Nanobody variants against the NTF2-related export protein

The target was the NTF2-related export protein from Percomorphaceae.

Target sequence: MSDQEKMLVSLAESFVQEYYNQFDNTNRMGLSNLYSFDACLTWEGSPFQGKEAIAGKLVNLPFKRIKHIITKQDFQPTVDGCVLIMVFGQLQIDDERPMPFHQVFMLKFQNGGWACTNDVFRLGLHNIPV

Starting nanobody, numbered sequentially along the chain: DVQLVESGGGLVQAGGSLRLSCAASGFTFSDYIMYWGRQAPGKGREWVSFISRDGSITVYASSVKGRFTISRDNAKNTLYLQMNNLKPEDTALYYCAKERSGQASFSDFSWGQGTQVTVSS

In silico complex, binder last:
């Protein structure tokens, strides 16, 4: 792996660590700072356009405690210098049984800095009544 | 240089009200999401509220929702926090923050120096 690719992977690891730390251990309001202005979140199929709408969604999620337990993560530098991130793990909400989740982020260099431009979140439920 | 100067803090009895102001300079105020945060003695910082660039979207921590109102006046480069029905647990140093600029890291904010709010029982 080239030195440039190693730097991009380290950046992406730092992003994932900061993202879930803010998600699980704060009121999530600061997550707005990780997204670009034009970012899009798709949360269980529902789109939220722009960092303000994304932050509003995440802050207003209807639970008291949450924990992301990461099983695996993959980092893929793209040919145009972005980083695609795939996270797979378990999501524990309040006192309920943990559920599998998948989340995909795209990091892009824009306006002199790195920010998440795309975020896709899904619980790992497969076309079944659960 | 970015400058954020808070004012309007003070000593108030429980159930009372205060209005905080944050005067901003050194950047184009209307281009940035603005935040209020607070820090009680011996505790970490807690986000209180944020407001979108044009003021159309506001978000509150559950502990203050319904009691606090964030607003902004982009013509005066000023951020506000109206605090009603204050409780002793609202006692903290309150400061405004500008969302990160320069995009140097994922966790950077620009912070003001803060204004003290003390709520007595």
């Amino acid at each position: 792996m080239s030195d440039q690719e190693k730097m991009l992977v380290s950046l992406a690891e730092s992003f994932v660590q900061e993202y879930y730390n803010q998600f699980d251990n704060t009121n999530r309001m600061g997550l707005s700072n990780l997204y670009s202005f034009d970012a899009c979140l798709t949360w269980e199929g529902s789109p939220f356009q722009g960092k303000e709408a994304i932050a509003g969604k995440l802050v207003n999620l209807p639970f008291k405690r949450i924990k992301h337990i990461i099983t695996k993560q993959d980092f893929q530098p793209t040919v145009d210098g972005c980083v695609l991130i795939m996270v797979f793990g378990q999501l524990q909400i309040d006192d309920e049984r943990p559920m599998p989740f998948h989340q995909v982020f795209m990091l892009k260099f824009q306006n002199g800095g790195w920010a998440c431009t795309n975020d896709v979140f899904r619980l790992g439920l497969h076309n079944i009544p659960v | 240089d970015v400058q954020l100067v808070e004012s309007g803090g003070g000593l108030v009895q429980a159930g009372g009200s205060l209005r905080l102001s944050c005067a901003a300079s050194g950047f184009t105020f209307s281009d940035y999401i603005m935040y209020w945060g607070r820090q009680a003695p011996g505790k970490g910082r807690e986000w209180v509220s944020f407001i979108s660039r044009d003021g159309s979207i506001t978000v509150y921590a559950s502990s203050v929702k319904g009691r606090f109102t964030i607003s902004r006046d982009n013509a005066k480069n000023t951020l506000y926090l109206q605090m009603n029905n204050l409780k002793p647990e609202d006692t903290a140093l309150y400061y405004c923050a500008k969302e990160r600029s320069g995009q140097a890291s994922f966790s950077d904010f620009s912070w003001g120096q803060g204004t003290q709010v003390t709520v007595s029982s």

All structures were modeled, and the binding outcomes were predicted from them rather than measured.

Round 1 made the edits E99D, R100D and Q103G in the binder's CDR3. E99 had formed a salt bridge with target K51, R100 had hydrogen-bonded to target N33 and W114, and Q103 had grazed target G113 and W114. The edits seemed to leave predicted affinity far lower, and the starting design remained the parent sequence, the best so far. No reliable binding pose emerged. A shortened acid at 99 or a reversed charge at 100 could have been responsible, but the effects could not be separated.

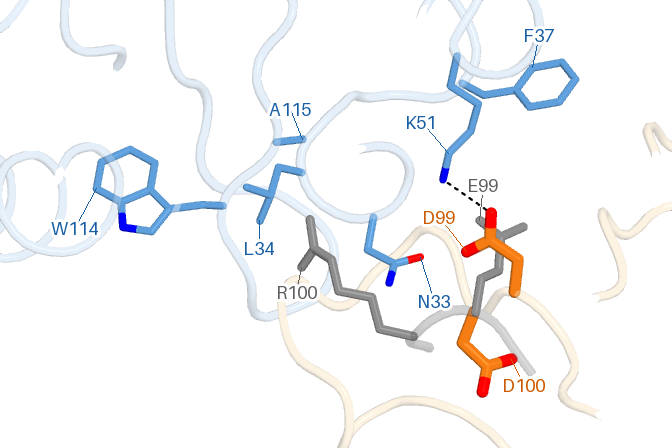
Binder edits R100D and E99D with target N33, K51 and W114, showing old side chains in gray, new ones in orange and target residues in blue. These views use one predicted model apiece and draw its polar contacts as dashes; a bond that most other predictions lack is treated as absent in the text.

Round 2 introduced F109Y, adding a hydroxyl to a CDR3 ring that lay against target N33. The predicted verdict for binding was essentially no change, and the edit was not kept. Y109 retained the packing and hydrogen-bonded to the backbone of target G30, perhaps only repaying the cost of removing water from the hydroxyl.

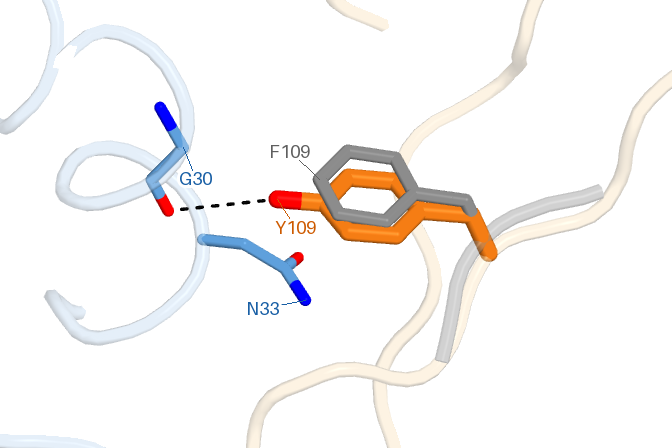
Binder edit F109Y with target G30 and N33.

Round 3 combined F106G, D108S and F109L in CDR3. F106 had nestled against target L11, F15, L34 and W114, while the D108 backbone and F109 ring had contacted target N33. The change seemed to hurt predicted binding and was dropped. The variant could not be placed with confidence. Stripping the ring from a hydrophobic patch was a plausible cause, though the other edits may have contributed.

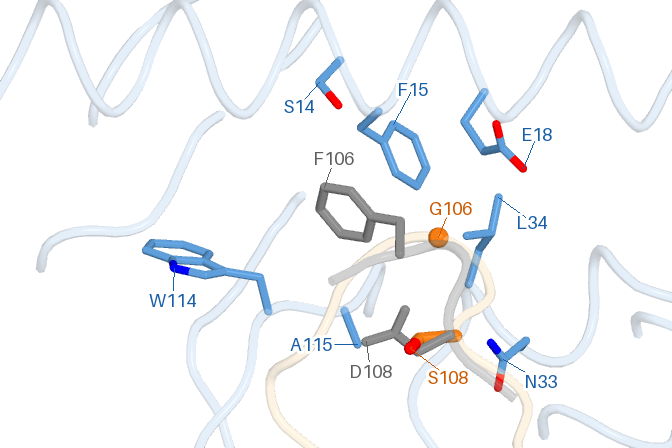
Binder edits F106G and D108S, laid onto the parent pose, with target F15, N33, L34 and W114.

Round 4 tested E99I, at the CDR3 glutamate paired with target K51. Against the parent sequence, the computed binding outcome was a large loss, and E99 stayed. The resulting pose was uncertain, but isoleucine cannot form a salt bridge and probably left the lysine without a charged partner.

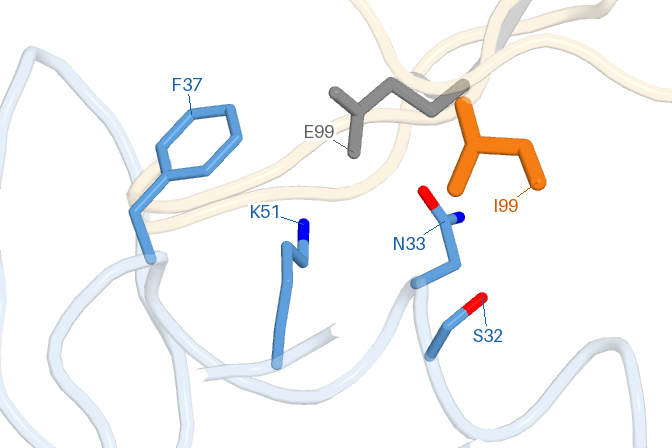
Binder edit E99I, laid onto the parent pose, with target S32, N33, F37 and K51.

Round 5 made D31E at a CDR1 position with no persistent target contact. The edit appeared to have little effect on predicted binding and was not adopted. E31 also made no lasting contact, as might be expected of a conservative exchange outside the interface.

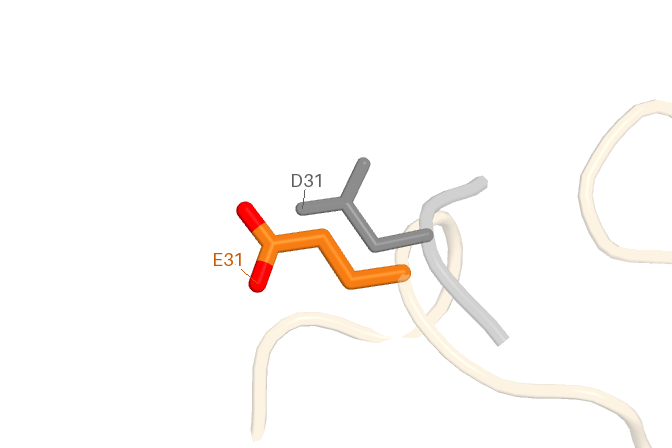
Binder edit D31E, with no target residue near enough to draw.

Round 6 introduced R53K in CDR2, where the arginine had rested on target F37 and formed a salt bridge with target E52. The edit seemed to leave modeled affinity lower, so R53 was retained. No dependable pose was obtained. Since lysine preserved the charge, the site probably favored arginine's reach or its flat guanidinium group, which can lie on an aromatic ring while pairing with a carboxylate.

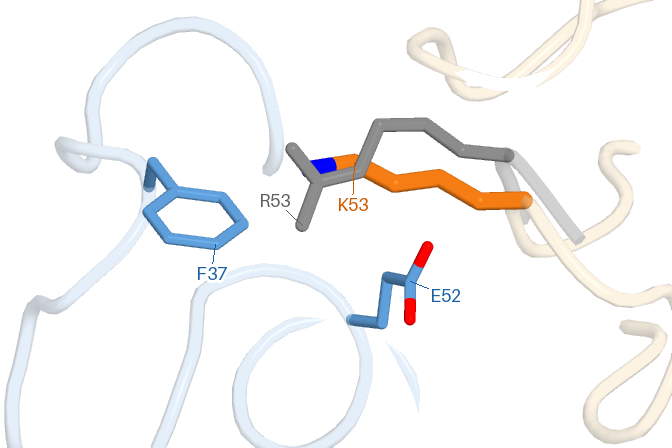
Binder edit R53K with target F37 and E52.

Round 7 made F106L, at the CDR3 residue that contacted target L11, F15, L34 and W114. With leucine introduced, the predicted verdict was impaired binding, and the edit was set aside. Its contacts could not be assigned reliably. Hydrophobicity alone was apparently insufficient, and the broader aromatic ring may have filled the patch better.

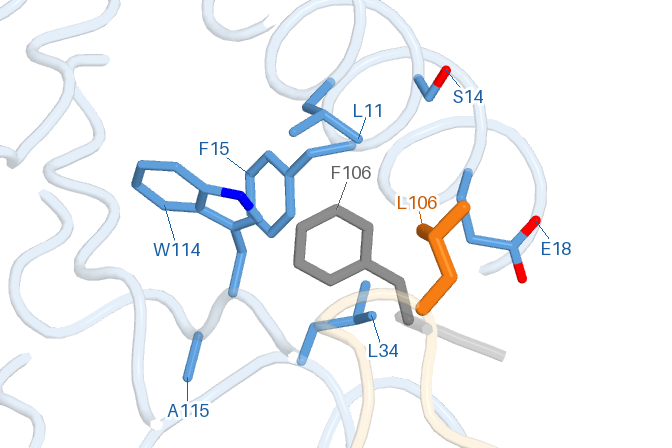
Binder edit F106L with target L11, F15, L34 and W114.

Round 8 tested Q103N, shortening a CDR3 side chain that had brushed target G113 and W114. The change seemed to do almost nothing to predicted binding, and the parent sequence stood. N103 only skimmed target W114, suggesting that neither amide contributed much in this setting.

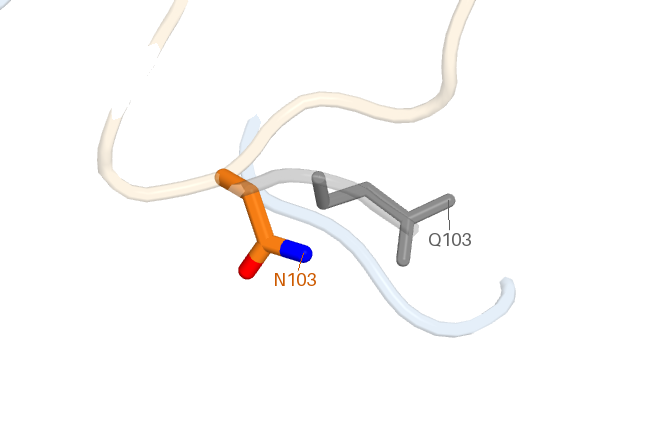
Binder edit Q103N, with the parent laid onto the new pose and no target residue near enough to draw.

Round 9 introduced V59Y in CDR2, where the binder's valine had packed against the target's own V59. Relative to the parent sequence, the predicted binding outcome was a loss, and valine was kept. The complex was poorly defined, but tyrosine may have been too bulky for this small hydrophobic contact on a target helix.

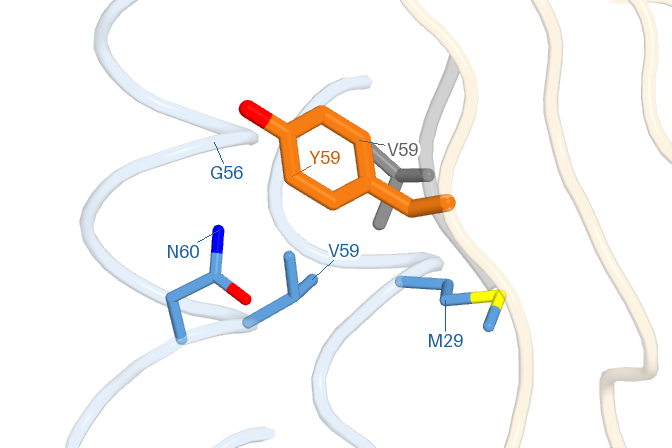
Binder edit V59Y with target M29, G56, V59 and N60.

Round 10 combined S52W and I57V in CDR2 with R100K in CDR3. S52 and I57 had both lain against target E52, and R100 had hydrogen-bonded to target N33 and W114. The edits appeared to impair predicted binding severely and were discarded. No trustworthy pose resulted. Tryptophan might have crowded target E52, although no single edit could be blamed.

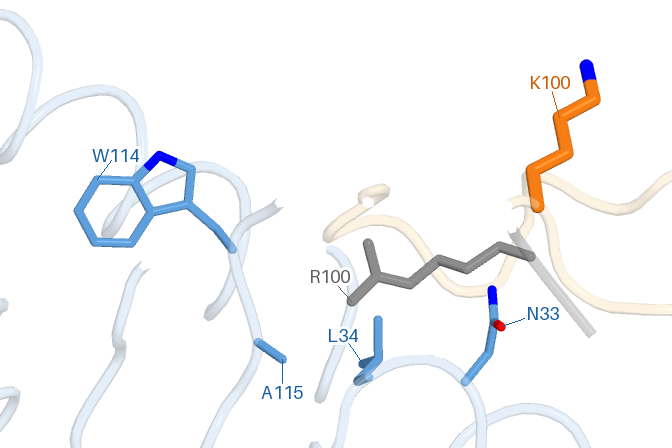
Binder edit R100K, laid onto the parent pose, with target N33, L34, W114 and A115.

Round 11 made E99K, reversing the charge of the CDR3 partner of target K51. This seemed to leave computed affinity far lower, and the parent sequence was unchanged. The variant's placement was uncertain. Repulsion between the lysines was possible, but because neutral isoleucine had also fared very poorly, loss of the salt bridge was the simpler shared explanation.

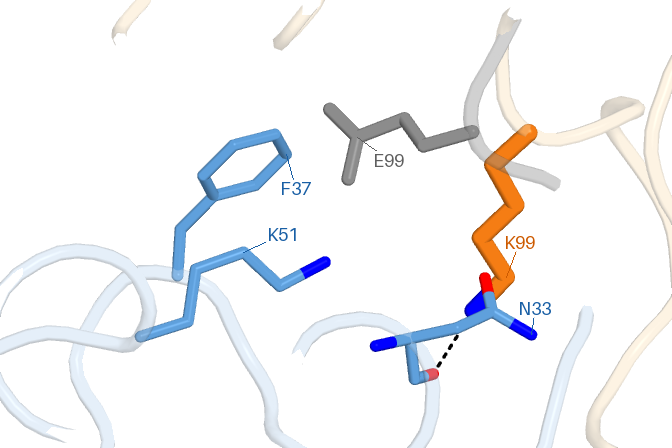
Binder edit E99K with target N33, F37 and K51.

Round 12 combined Q103N, A104G and S107G in CDR3. Q103 had lightly touched target G113 and W114, A104 had made no consistent contact, and S107 had grazed target E18. With these edits introduced, the predicted verdict was improved binding, and the variant became the parent sequence.

N103 now packed against target S36 and F37 and hydrogen-bonded to the F37 backbone. G104 skimmed target N33, Y35, K51, W114 and A115, and the G107 backbone hydrogen-bonded to target N33. Elsewhere, binder I33 gained packing with target F37, binder E99 packed against target N33, and binder S105 bonded to N33 backbone to backbone. In exchange, binder Y35 lost its packing with target M29, and binder R100 lost its hydrogen bonds to target N33. Because Q103N alone had been neutral, the glycines probably mattered, alone or together with it, perhaps by allowing backbone angles that let the loop settle differently.

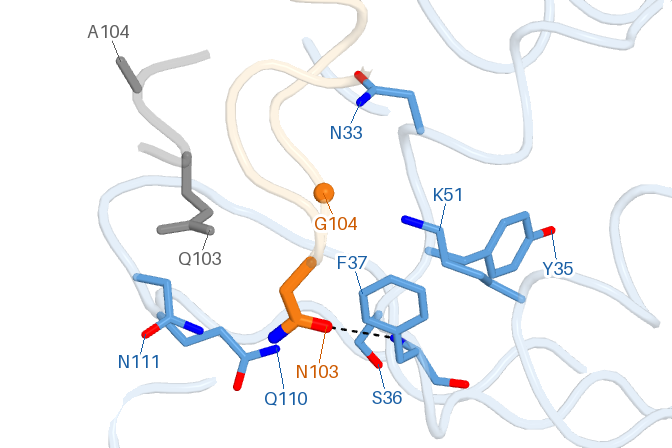
Binder edits Q103N and A104G, with the parent laid onto the new pose, beside target N33, S36, F37 and K51.

Round 13 applied F109Y to the new parent sequence, in which F109 still leaned on target N33. The change seemed to help predicted binding and was carried forward. Y109 kept that packing without a target hydrogen bond of its own. New hydrogen bonds appeared between binder E99 and target S32, and between the backbones of binder S105 and F106 and target N33. The tyrosine's own contacts did not explain the gain. As the same edit had been neutral in round 2, it may have acted indirectly by steadying the altered loop.

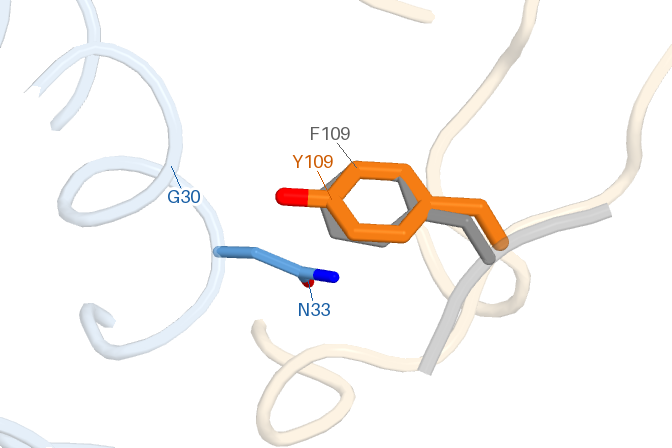
Binder edit F109Y with target G30 and N33.

Round 14 combined I33Y in CDR1, S52T in CDR2 and S105Q in CDR3. I33 had packed against target K51 and E52, S52 had touched target E52, and S105 had hydrogen-bonded to target N33 through both backbone and side chain. Compared with the parent sequence, the modeled binding outcome was a large loss, and none of the edits was kept. No convincing pose was found. Each edit enlarged a residue already touching the target, so crowding was plausible but could not be traced to one position.

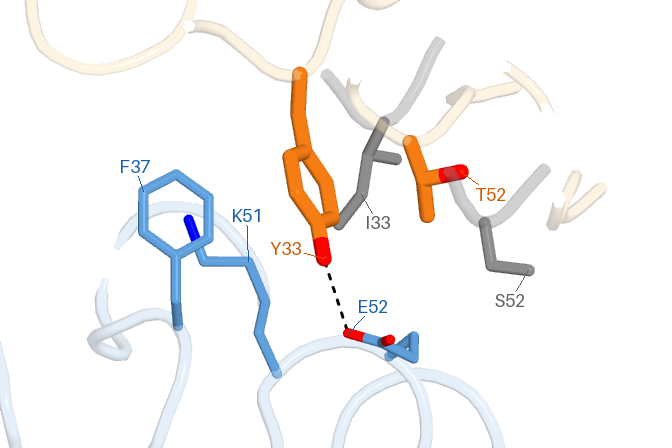
Binder edits I33Y and S52T with target F37, K51 and E52.

Round 15 made F50G in CDR2 together with E99Y and G102V in CDR3. F50 had covered target M29 and A55, E99 had engaged target S32, N33 and K51, and the G102 backbone had hydrogen-bonded to target K51. The edits appeared to impair predicted binding greatly and were rejected. The new contacts were uncertain. Loss of the glutamate fitted the earlier results at 99, although removing the F50 ring or restricting the loop at 102 could also have been costly.

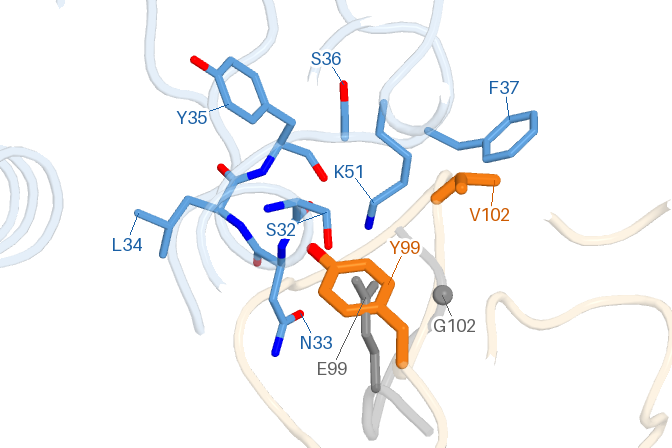
Binder edits E99Y and G102V, laid onto the parent pose, with target S32, N33, F37 and K51.

Round 16 introduced F106V in CDR3, where phenylalanine had packed against target F15 and L34 and bonded backbone to backbone with target N33. The edit seemed to leave predicted affinity far lower and was not retained. V106 kept only the contact with target L34, and binder E99 and S105 lost hydrogen bonds to target N33. Together with the leucine result, this suggested that the ring both filled the hydrophobic patch and held the neighboring loop in position.

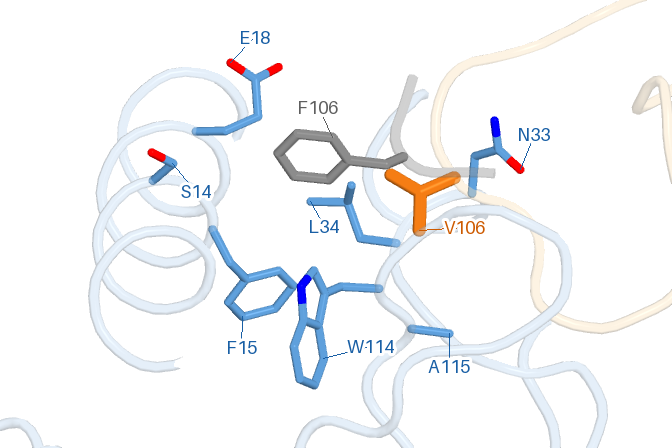
Binder edit F106V with target F15, N33, L34 and W114.

The best design overall came from round 13 and carried Q103N, A104G, S107G and F109Y. Its predicted binding was far better than that of the starting design, and its interface was modeled with moderate confidence.

Final sequence: DVQLVESGGGLVQAGGSLRLSCAASGFTFSDYIMYWGRQAPGKGREWVSFISRDGSITVYASSVKGRFTISRDNAKNTLYLQMNNLKPEDTALYYCAKERSGNGSFGDYSWGQGTQVTVSS

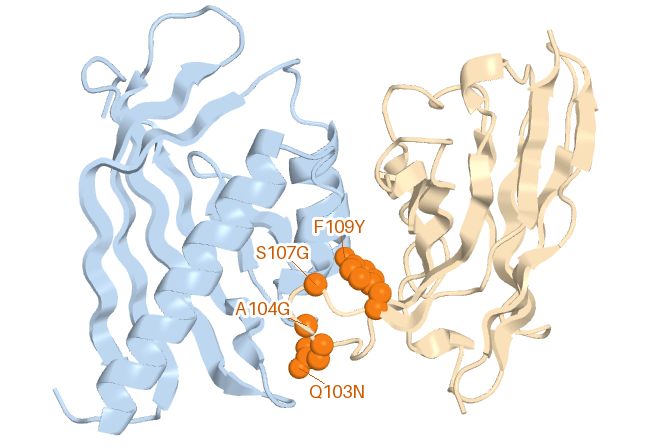
The final complex, with the target in pale blue, the binder in pale orange and the side chains that differ from the start as orange spheres.

Overall, the predictions favored a binder with glutamate at 99 opposite target K51, phenylalanine at 106 on target F15 and L34, arginine at 53 against target F37 and E52, and a compact valine at 59 against target V59. Single edits supported each of these preferences. Binder I33, F50, S52, I57, G102 and S105 also lined the interface, but were altered only in combinations, so their individual importance remained unresolved. The models further favored a CDR3 that hydrogen-bonded closely to target N33, largely through its backbone, with N103, G104 and G107 as a set and tyrosine at 109 once that set was present. They argued against hydrophobic or positive residues at 99, smaller aliphatic residues at 106, lysine at 53 and tyrosine at 59, and, less certainly, against added bulk around target E52.